# Designing an antibody Fv against an ACT domain protein

The target is an ACT domain-containing protein from Sphingomonadaceae, possibly just one domain of the full protein.

Target sequence: MSNAVTLRVEAEGSAGLLCRLIGLLAQRDLDIPALEVRSWREGVSEITIMIEGADADAIDIIAARMQRFIGVLTVRKEGL

The starting binder is an antibody Fv: VH: EVQLVESGGGLVQPGGSLRLSCAASGFTSNLYETHWVRQAPGKGLEWVASIVPILDEIYYADSVKGRFTISADTSKNTAYLQMNSLRAEDTAVYYCARKNLVLSSSSSDDYEYWGQGTLVTVSS VL: DIQMTQSPSSLSASVGDRVTITCRASQDIGYYLAWYQQKPGKAPKLLIYSFYRLQSGVPSRFSGSRSGTDFTLTISSLQPEDFATYYCQQDYNPDQPLTFGQGTKVEIK

Predicted structure:
Amino acid sequence: MSNAVTLRVEAEGSAGLLCRLIGLLAQRDLDIPALEVRSWREGVSEITIMIEGADADAIDIIAARMQRFIGVLTVRKEGL
Amino acid sequence: EVQLVESGGGLVQPGGSLRLSCAASGFTSNLYETHWVRQAPGKGLEWVASIVPILDEIYYADSVKGRFTISADTSKNTAYLQMNSLRAEDTAVYYCARKNLVLSSSSSDDYEYWGQGTLVTVSS
Amino acid sequence: DIQMTQSPSSLSASVGDRVTITCRASQDIGYYLAWYQQKPGKAPKLLIYSFYRLQSGVPSRFSGSRSGTDFTLTISSLQPEDFATYYCQQDYNPDQPLTFGQGTKVEIK
Repeated sequence: MSNAVTLRVEAEGSAGLLCRLIGLLAQRDLDIPALEVRSWREGVSEITIMIEGADADAIDIIAARMQRFIGVLTVRKEGL
Repeated sequence: EVQLVESGGGLVQPGGSLRLSCAASGFTSNLYETHWVRQAPGKGLEWVASIVPILDEIYYADSVKGRFTISADTSKNTAYLQMNSLRAEDTAVYYCARKNLVLSSSSSDDYEYWGQGTLVTVSS
Repeated sequence: DIQMTQSPSSLSASVGDRVTITCRASQDIGYYLAWYQQKPGKAPKLLIYSFYRLQSGVPSRFSGSRSGTDFTLTISSLQPEDFATYYCQQDYNPDQPLTFGQGTKVEIK
């Protein structure tokens, strides 16, 4: 069974915001096997973050904190 | 089916207290914010308080700080607004609203849900 | 506090008309603006969030746009069920009060 969770984040395009998003994962020493950023029209980026080895509670807290960042429009959890 | 139901409104004298409840049903996630928003008769919408249970974050409007307390019981999927030292200007319909912080990729979930409101009347 | 100023405060329109309501924020709020519809005796209903995204079940005749701190709600062809009061609301900073505009009443005729 896969223990990976994918977060799909729509956010304003900014390297600084991307750094803050990844920083939440780094604070918990989580592995990121895949990361993809696609630019979107109107200054929005779609950021796909695969996260491995985290328990469900940690993922939920991280996703909730991401949604609270200024510049984050939506956070979606994709899995299995 | 997803629902929010407010209860606990009523008639109270100035200086009195009421406790409002916002019971949620049909939700399966604790990834949400709950807001209390009030509307005085014939007036617009005014934000009152917010709680984000999973992050332990609480915010109040200046007009209610020190008098109102928002809380949540996540095991009962219910939020509360304890209103103390009530004043005539607190008379309003009180709505609860719930905003999803994290959406499913295949979700039919709405971004935000509202209850139908509960009337609080503060009058001598 | 961030102040949201709506215009007009009211308007009269016929079924089929294109209706435009504007909302100006007192400071930069990025993309964090929502539009609500409210009918008498009913709770507000979210139409649009993040200035342009439609809530599930909202008809495509509703759209939102942004120019700096000016935001616009457009109803492309007004329907009988669209006669209501419309509010904008900012959600820019979780630590600041959520601020609603004063409302725009859309009336028949």

Numbering runs sequentially along each chain. Binder residues are marked VH or VL, and unmarked residues belong to the target. Nothing here is measured: all structures and binding effects are computational predictions.

The site spans a helix, neighboring strands and their loops. VH begins against the helix, from D60 to R68, and its CDR-H3 pairs with the backbone of V75 and K77. VL covers the loop around I70 and reaches L73, V44, E10 and E12.

## 1. VH L31R/E33D/S104Y

The thing to know about VH L31R/E33D/S104Y is that it greatly weakens predicted binding. Originally, VH L31 rests against D60, VH E33 forms a salt bridge with R68, and VH S104 has a backbone hydrogen bond with R76. The mutant cannot be placed reliably, so its contacts are unknown and no single edit can be blamed.

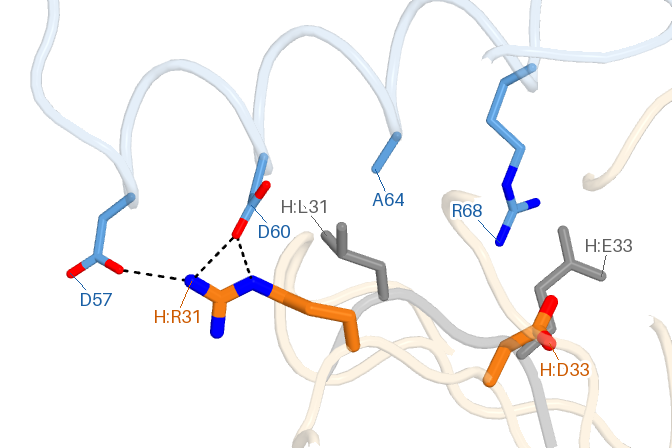
VH L31R/E33D near target D57, D60, A64 and R68, with old side chains gray, new ones orange and target residues blue. In every panel, a dashed line is a polar contact in that particular model; only those that persist from model to model count as bonds in the text.

## 2. VH E33Y/S104T and VL G30S

For this mutant, the predicted result is a gain over the starting design. VL S30 hydrogen-bonds to E12, which glycine only grazed. VH Y33 gives up the R68 salt bridge and VH T104 the R76 hydrogen bond, each keeping only marginal contact. A hydroxyl suits the E12 carboxylate and may help, but its contribution is not isolated. All three edits carry forward.

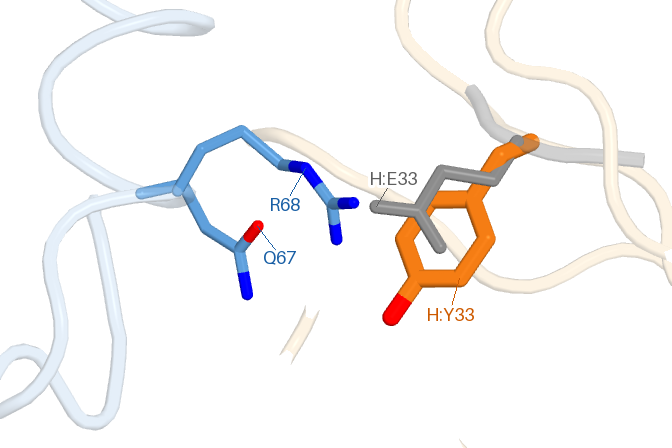
VH E33Y beside target Q67 and R68.

## 3. VH V102I/S105D and VL Y31S

The computed binding call for this mutant is a large loss. VH I102 keeps valine's contacts with A63 and V75, but VH D105 puts a negative charge near E78. VL S31 hydrogen-bonds to E12 and still touches L73, while losing tyrosine's V44 packing and E42 backbone hydrogen bond. Charge repulsion and reduced packing are both plausible causes.

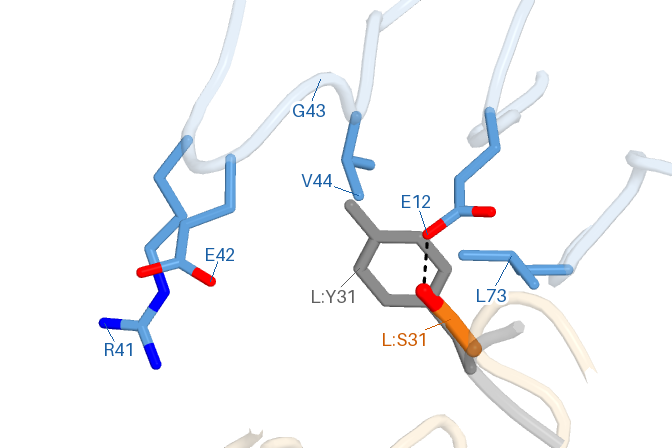
VL Y31S with target E12, E42, V44 and L73.

## 4. VH I54M and VL R53Y/P94W

Predicted binding under these edits is severely impaired. VH M54 meets D60 and I61 as isoleucine did. VL Y53 trades the E10 salt bridge for packing against L73, and VL W94 stays against R68 but loses a backbone hydrogen bond. The aromatic rings may be poor compensation for those polar interactions, though the edits cannot be separated.

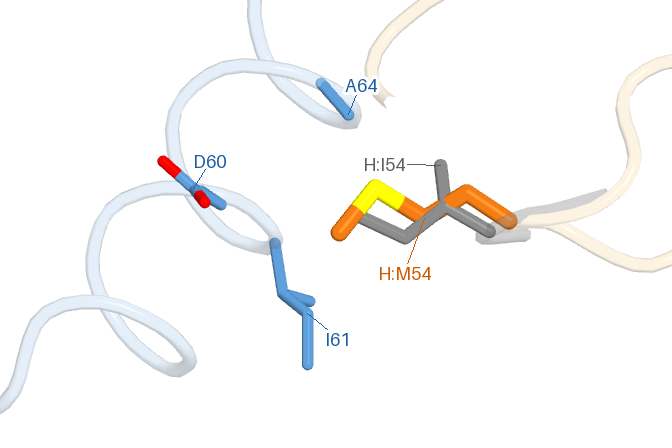
VH I54M beside target D60, I61 and A64.

## 5. VL Y31L

The thing to know about VL Y31L is that it leaves the predicted interaction about the same. Leucine keeps the L73 contact but drops those with E12, V44 and E42, while VL Y32 picks up packing on L73. Hydrophobic cover of L73 may be enough here. The best design so far keeps tyrosine.

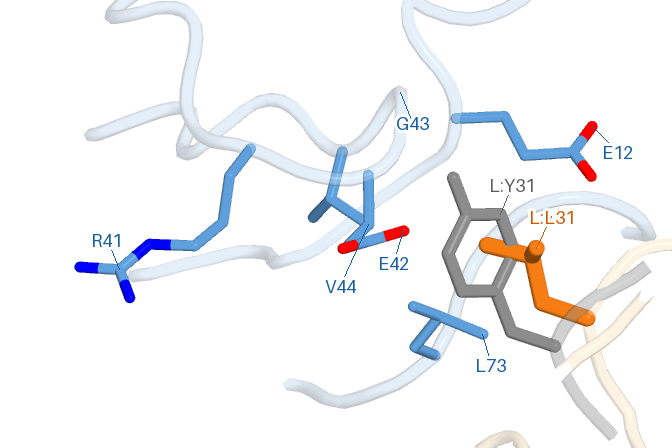
VL Y31L with target E12, E42, V44 and L73.

## 6. VH L55F/Y59D and VL Y52F

The modelled result for this mutant is parity with the best design so far. VH F55 covers A64, R65 and R68 just as leucine does. VH D59 loses tyrosine's hydrogen bond to R68 and forms no salt bridge, despite its complementary charge. VL F52 lies against R41, where tyrosine brushed W40. Small gains and losses may cancel, and the edits are not kept.

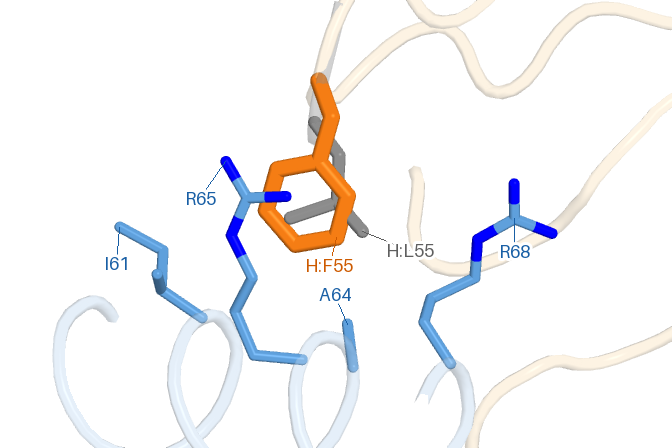
VH L55F against target I61, A64, R65 and R68.

## 7. VH L31M/L101T and VL Y31R

The predicted binding call here is a large loss. The edits alter three packing sites: VH L31 on D60, VH L101 on A64, Q67 and R68, and VL Y31 on E12, V44 and L73. Polar threonine and charged arginine may replace that greasy surface poorly, but there is no dependable model of the complex to check.

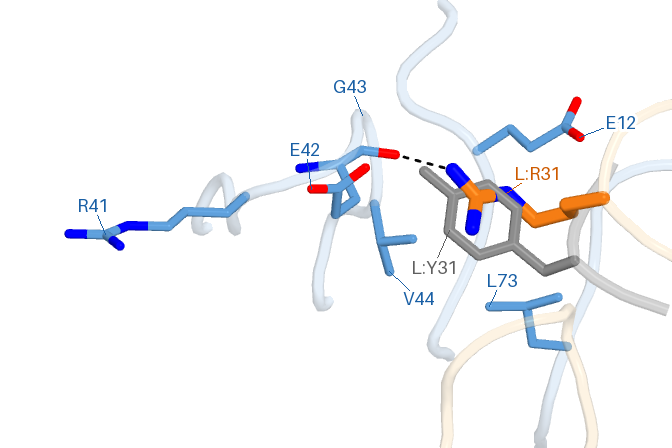
VL Y31R near target E12, E42, V44 and L73.

## 8. VL Y52K

Predicted binding under VL Y52K is preserved. Tyrosine only skims W40, and lysine finds no lasting partner, even with acidic E10 and E42 in the area. This side chain appears to contribute little directly, and the edit is not kept.

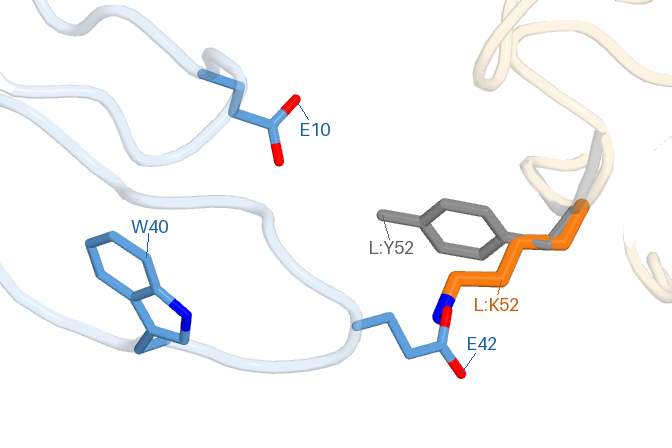
VL Y52K with target E10, W40 and E42.

## 9. VH Y33S

The thing to know about VH Y33S is that it leaves predicted binding essentially alone. Tyrosine's light touch on Q67 and R68 disappears, while VL N93 gains contact with I70. The ring therefore seems dispensable and is unlikely to explain mutant 2's gain, though it stays in the design.

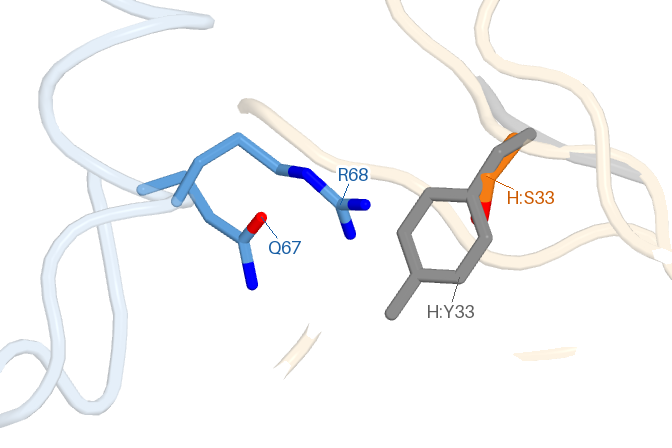
VH Y33S beside target Q67 and R68.

## 10. VH Y33R/I54L/Y59L

For this mutant, the computed result is a loss relative to the best design so far. VH L54 retains the D60 and I61 contacts, VH L59 loses the R68 hydrogen bond, and VH R33 only grazes Q67. Elsewhere, VH L101 loses Q67 and VL D95 gains a salt bridge with R68. An arginine near R68 may be unfavorable, but the contacts do not settle the cause.

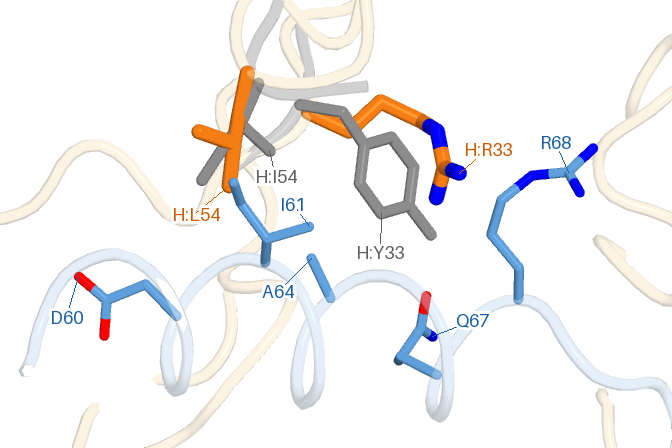
VH I54L/Y33R with target D60, I61, A64, Q67 and R68.

## 11. VH L101F and VL Y31V/R53E

The binding call for this mutant is a large predicted loss. No trustworthy bound structure emerges. VL R53E turns the salt-bridge partner of E10 into a like charge, a likely liability. The bulkier VH F101 at the helix and smaller VL V31 near L73 could also contribute.

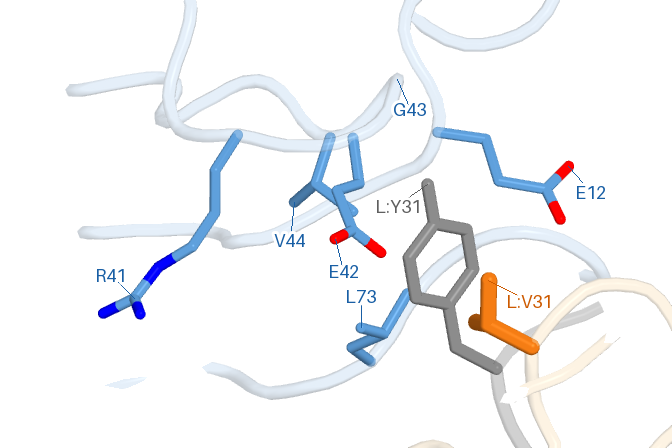
VL Y31V near target E12, E42, V44 and L73.

## 12. VH V102F

Modelled binding under VH V102F is severely impaired. Valine sits against A63 and V75, between helix and strand, whereas the phenylalanine mutant has no well-defined placement. This single edit suggests that the space is too tight for a ring.

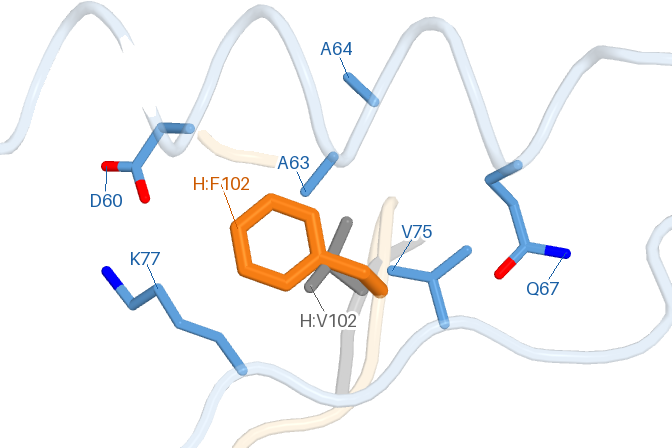
VH V102F with target A63, A64, Q67, V75 and K77.

## 13. VL Y52P

The thing to know about VL Y52P is that it strengthens the predicted interaction. Proline itself scarcely reaches R41, but neighboring VL F51 gains a backbone hydrogen bond with that residue. VL Y32 adds L73 packing and VH T104 a backbone hydrogen bond with R76, while VL Y31 loses E12. Lysine here changed little, so the benefit probably comes from proline shaping the loop rather than from removing tyrosine. The edit carries forward.

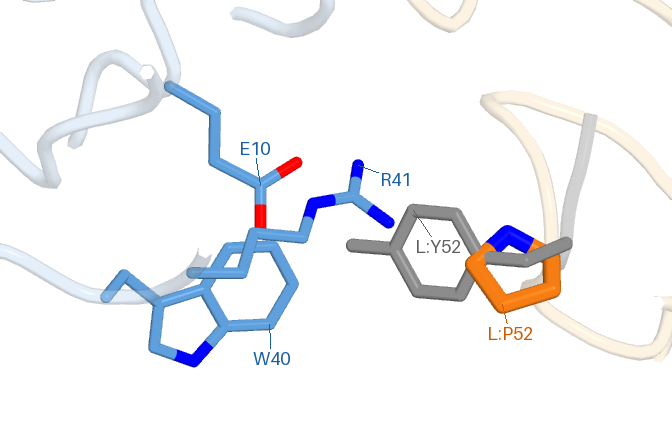
VL Y52P with target E10, W40 and R41.

## 14. VH S107D

For VH S107D, the predicted result is parity with the best design so far. Serine has no stable contact, and aspartate forms a salt bridge with R76. However, VH T104 loses its hydrogen bond to that same residue, so the exchange may be even. The edit is not kept.

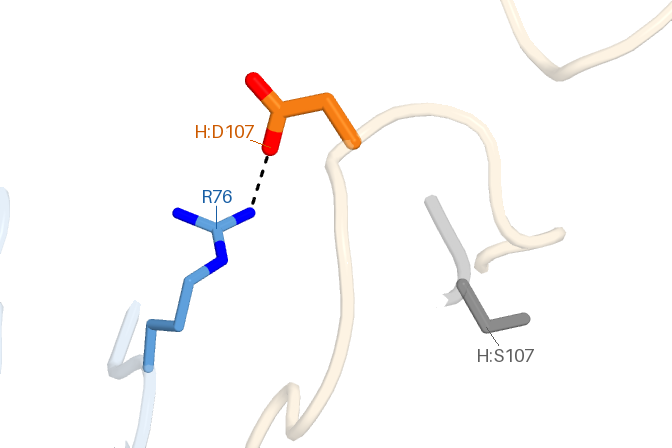
VH S107D beside target R76, with the old binder laid onto the new pose.

## 15. VH N100P

The computed binding call for VH N100P is a gain. Neither asparagine nor proline makes steady contact with the target, but VH D110 now forms a salt bridge with R76. Since mutant 14's bridge brought no net gain, proline may also help by holding CDR-H3 in a suitable shape. The edit carries forward.

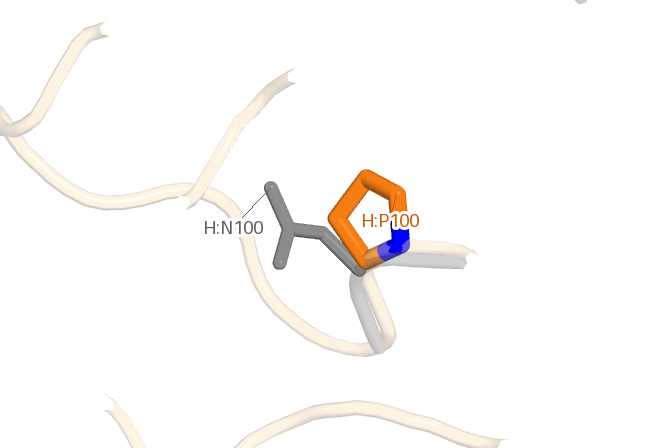
VH N100P, with no target residue close enough to be drawn.

## The resulting design

The overall best combines VH E33Y/N100P/S104T with VL G30S/Y52P. It is predicted to bind far better than the starting design, with a confidently modelled interface.

Final sequence: VH: EVQLVESGGGLVQPGGSLRLSCAASGFTSNLYYTHWVRQAPGKGLEWVASIVPILDEIYYADSVKGRFTISADTSKNTAYLQMNSLRAEDTAVYYCARKPLVLTSSSSDDYEYWGQGTLVTVSS VL: DIQMTQSPSSLSASVGDRVTITCRASQDISYYLAWYQQKPGKAPKLLIYSFPRLQSGVPSRFSGSRSGTDFTLTISSLQPEDFATYYCQQDYNPDQPLTFGQGTKVEIK

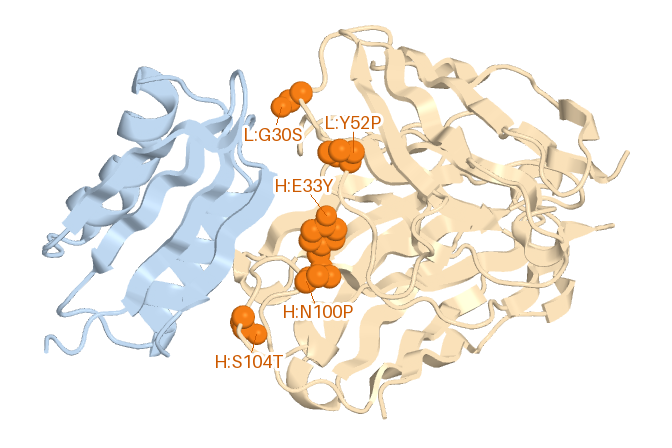
The final complex, with the target pale blue, the binder pale orange and side chains that differ from the start as orange spheres.

## What this target wants

The predictions favor hydrophobic side chains along the helix, at VH L31, I54, L55 and L101. They favor a compact VH V102 between A63 and V75, with VH L103 pairing its backbone with the strand. Aromatic VL Y32 and Y92 cover the stretch from I70 to L73, and VL 31 accepts tyrosine or leucine.

Polar partners surround this core: VL R53 for E10, VL S30 for E12, VH E57 for R68 and VH D110 for R76. Prolines at VL 52 and VH 100 improve predicted binding with little or no contact of their own.

The clearest thing to avoid is a bulky ring at VH 102. On weaker evidence, from combined edits, the predictions also disfavor losing the positive charge at VL 53 or placing an acid at VH 105 near E78.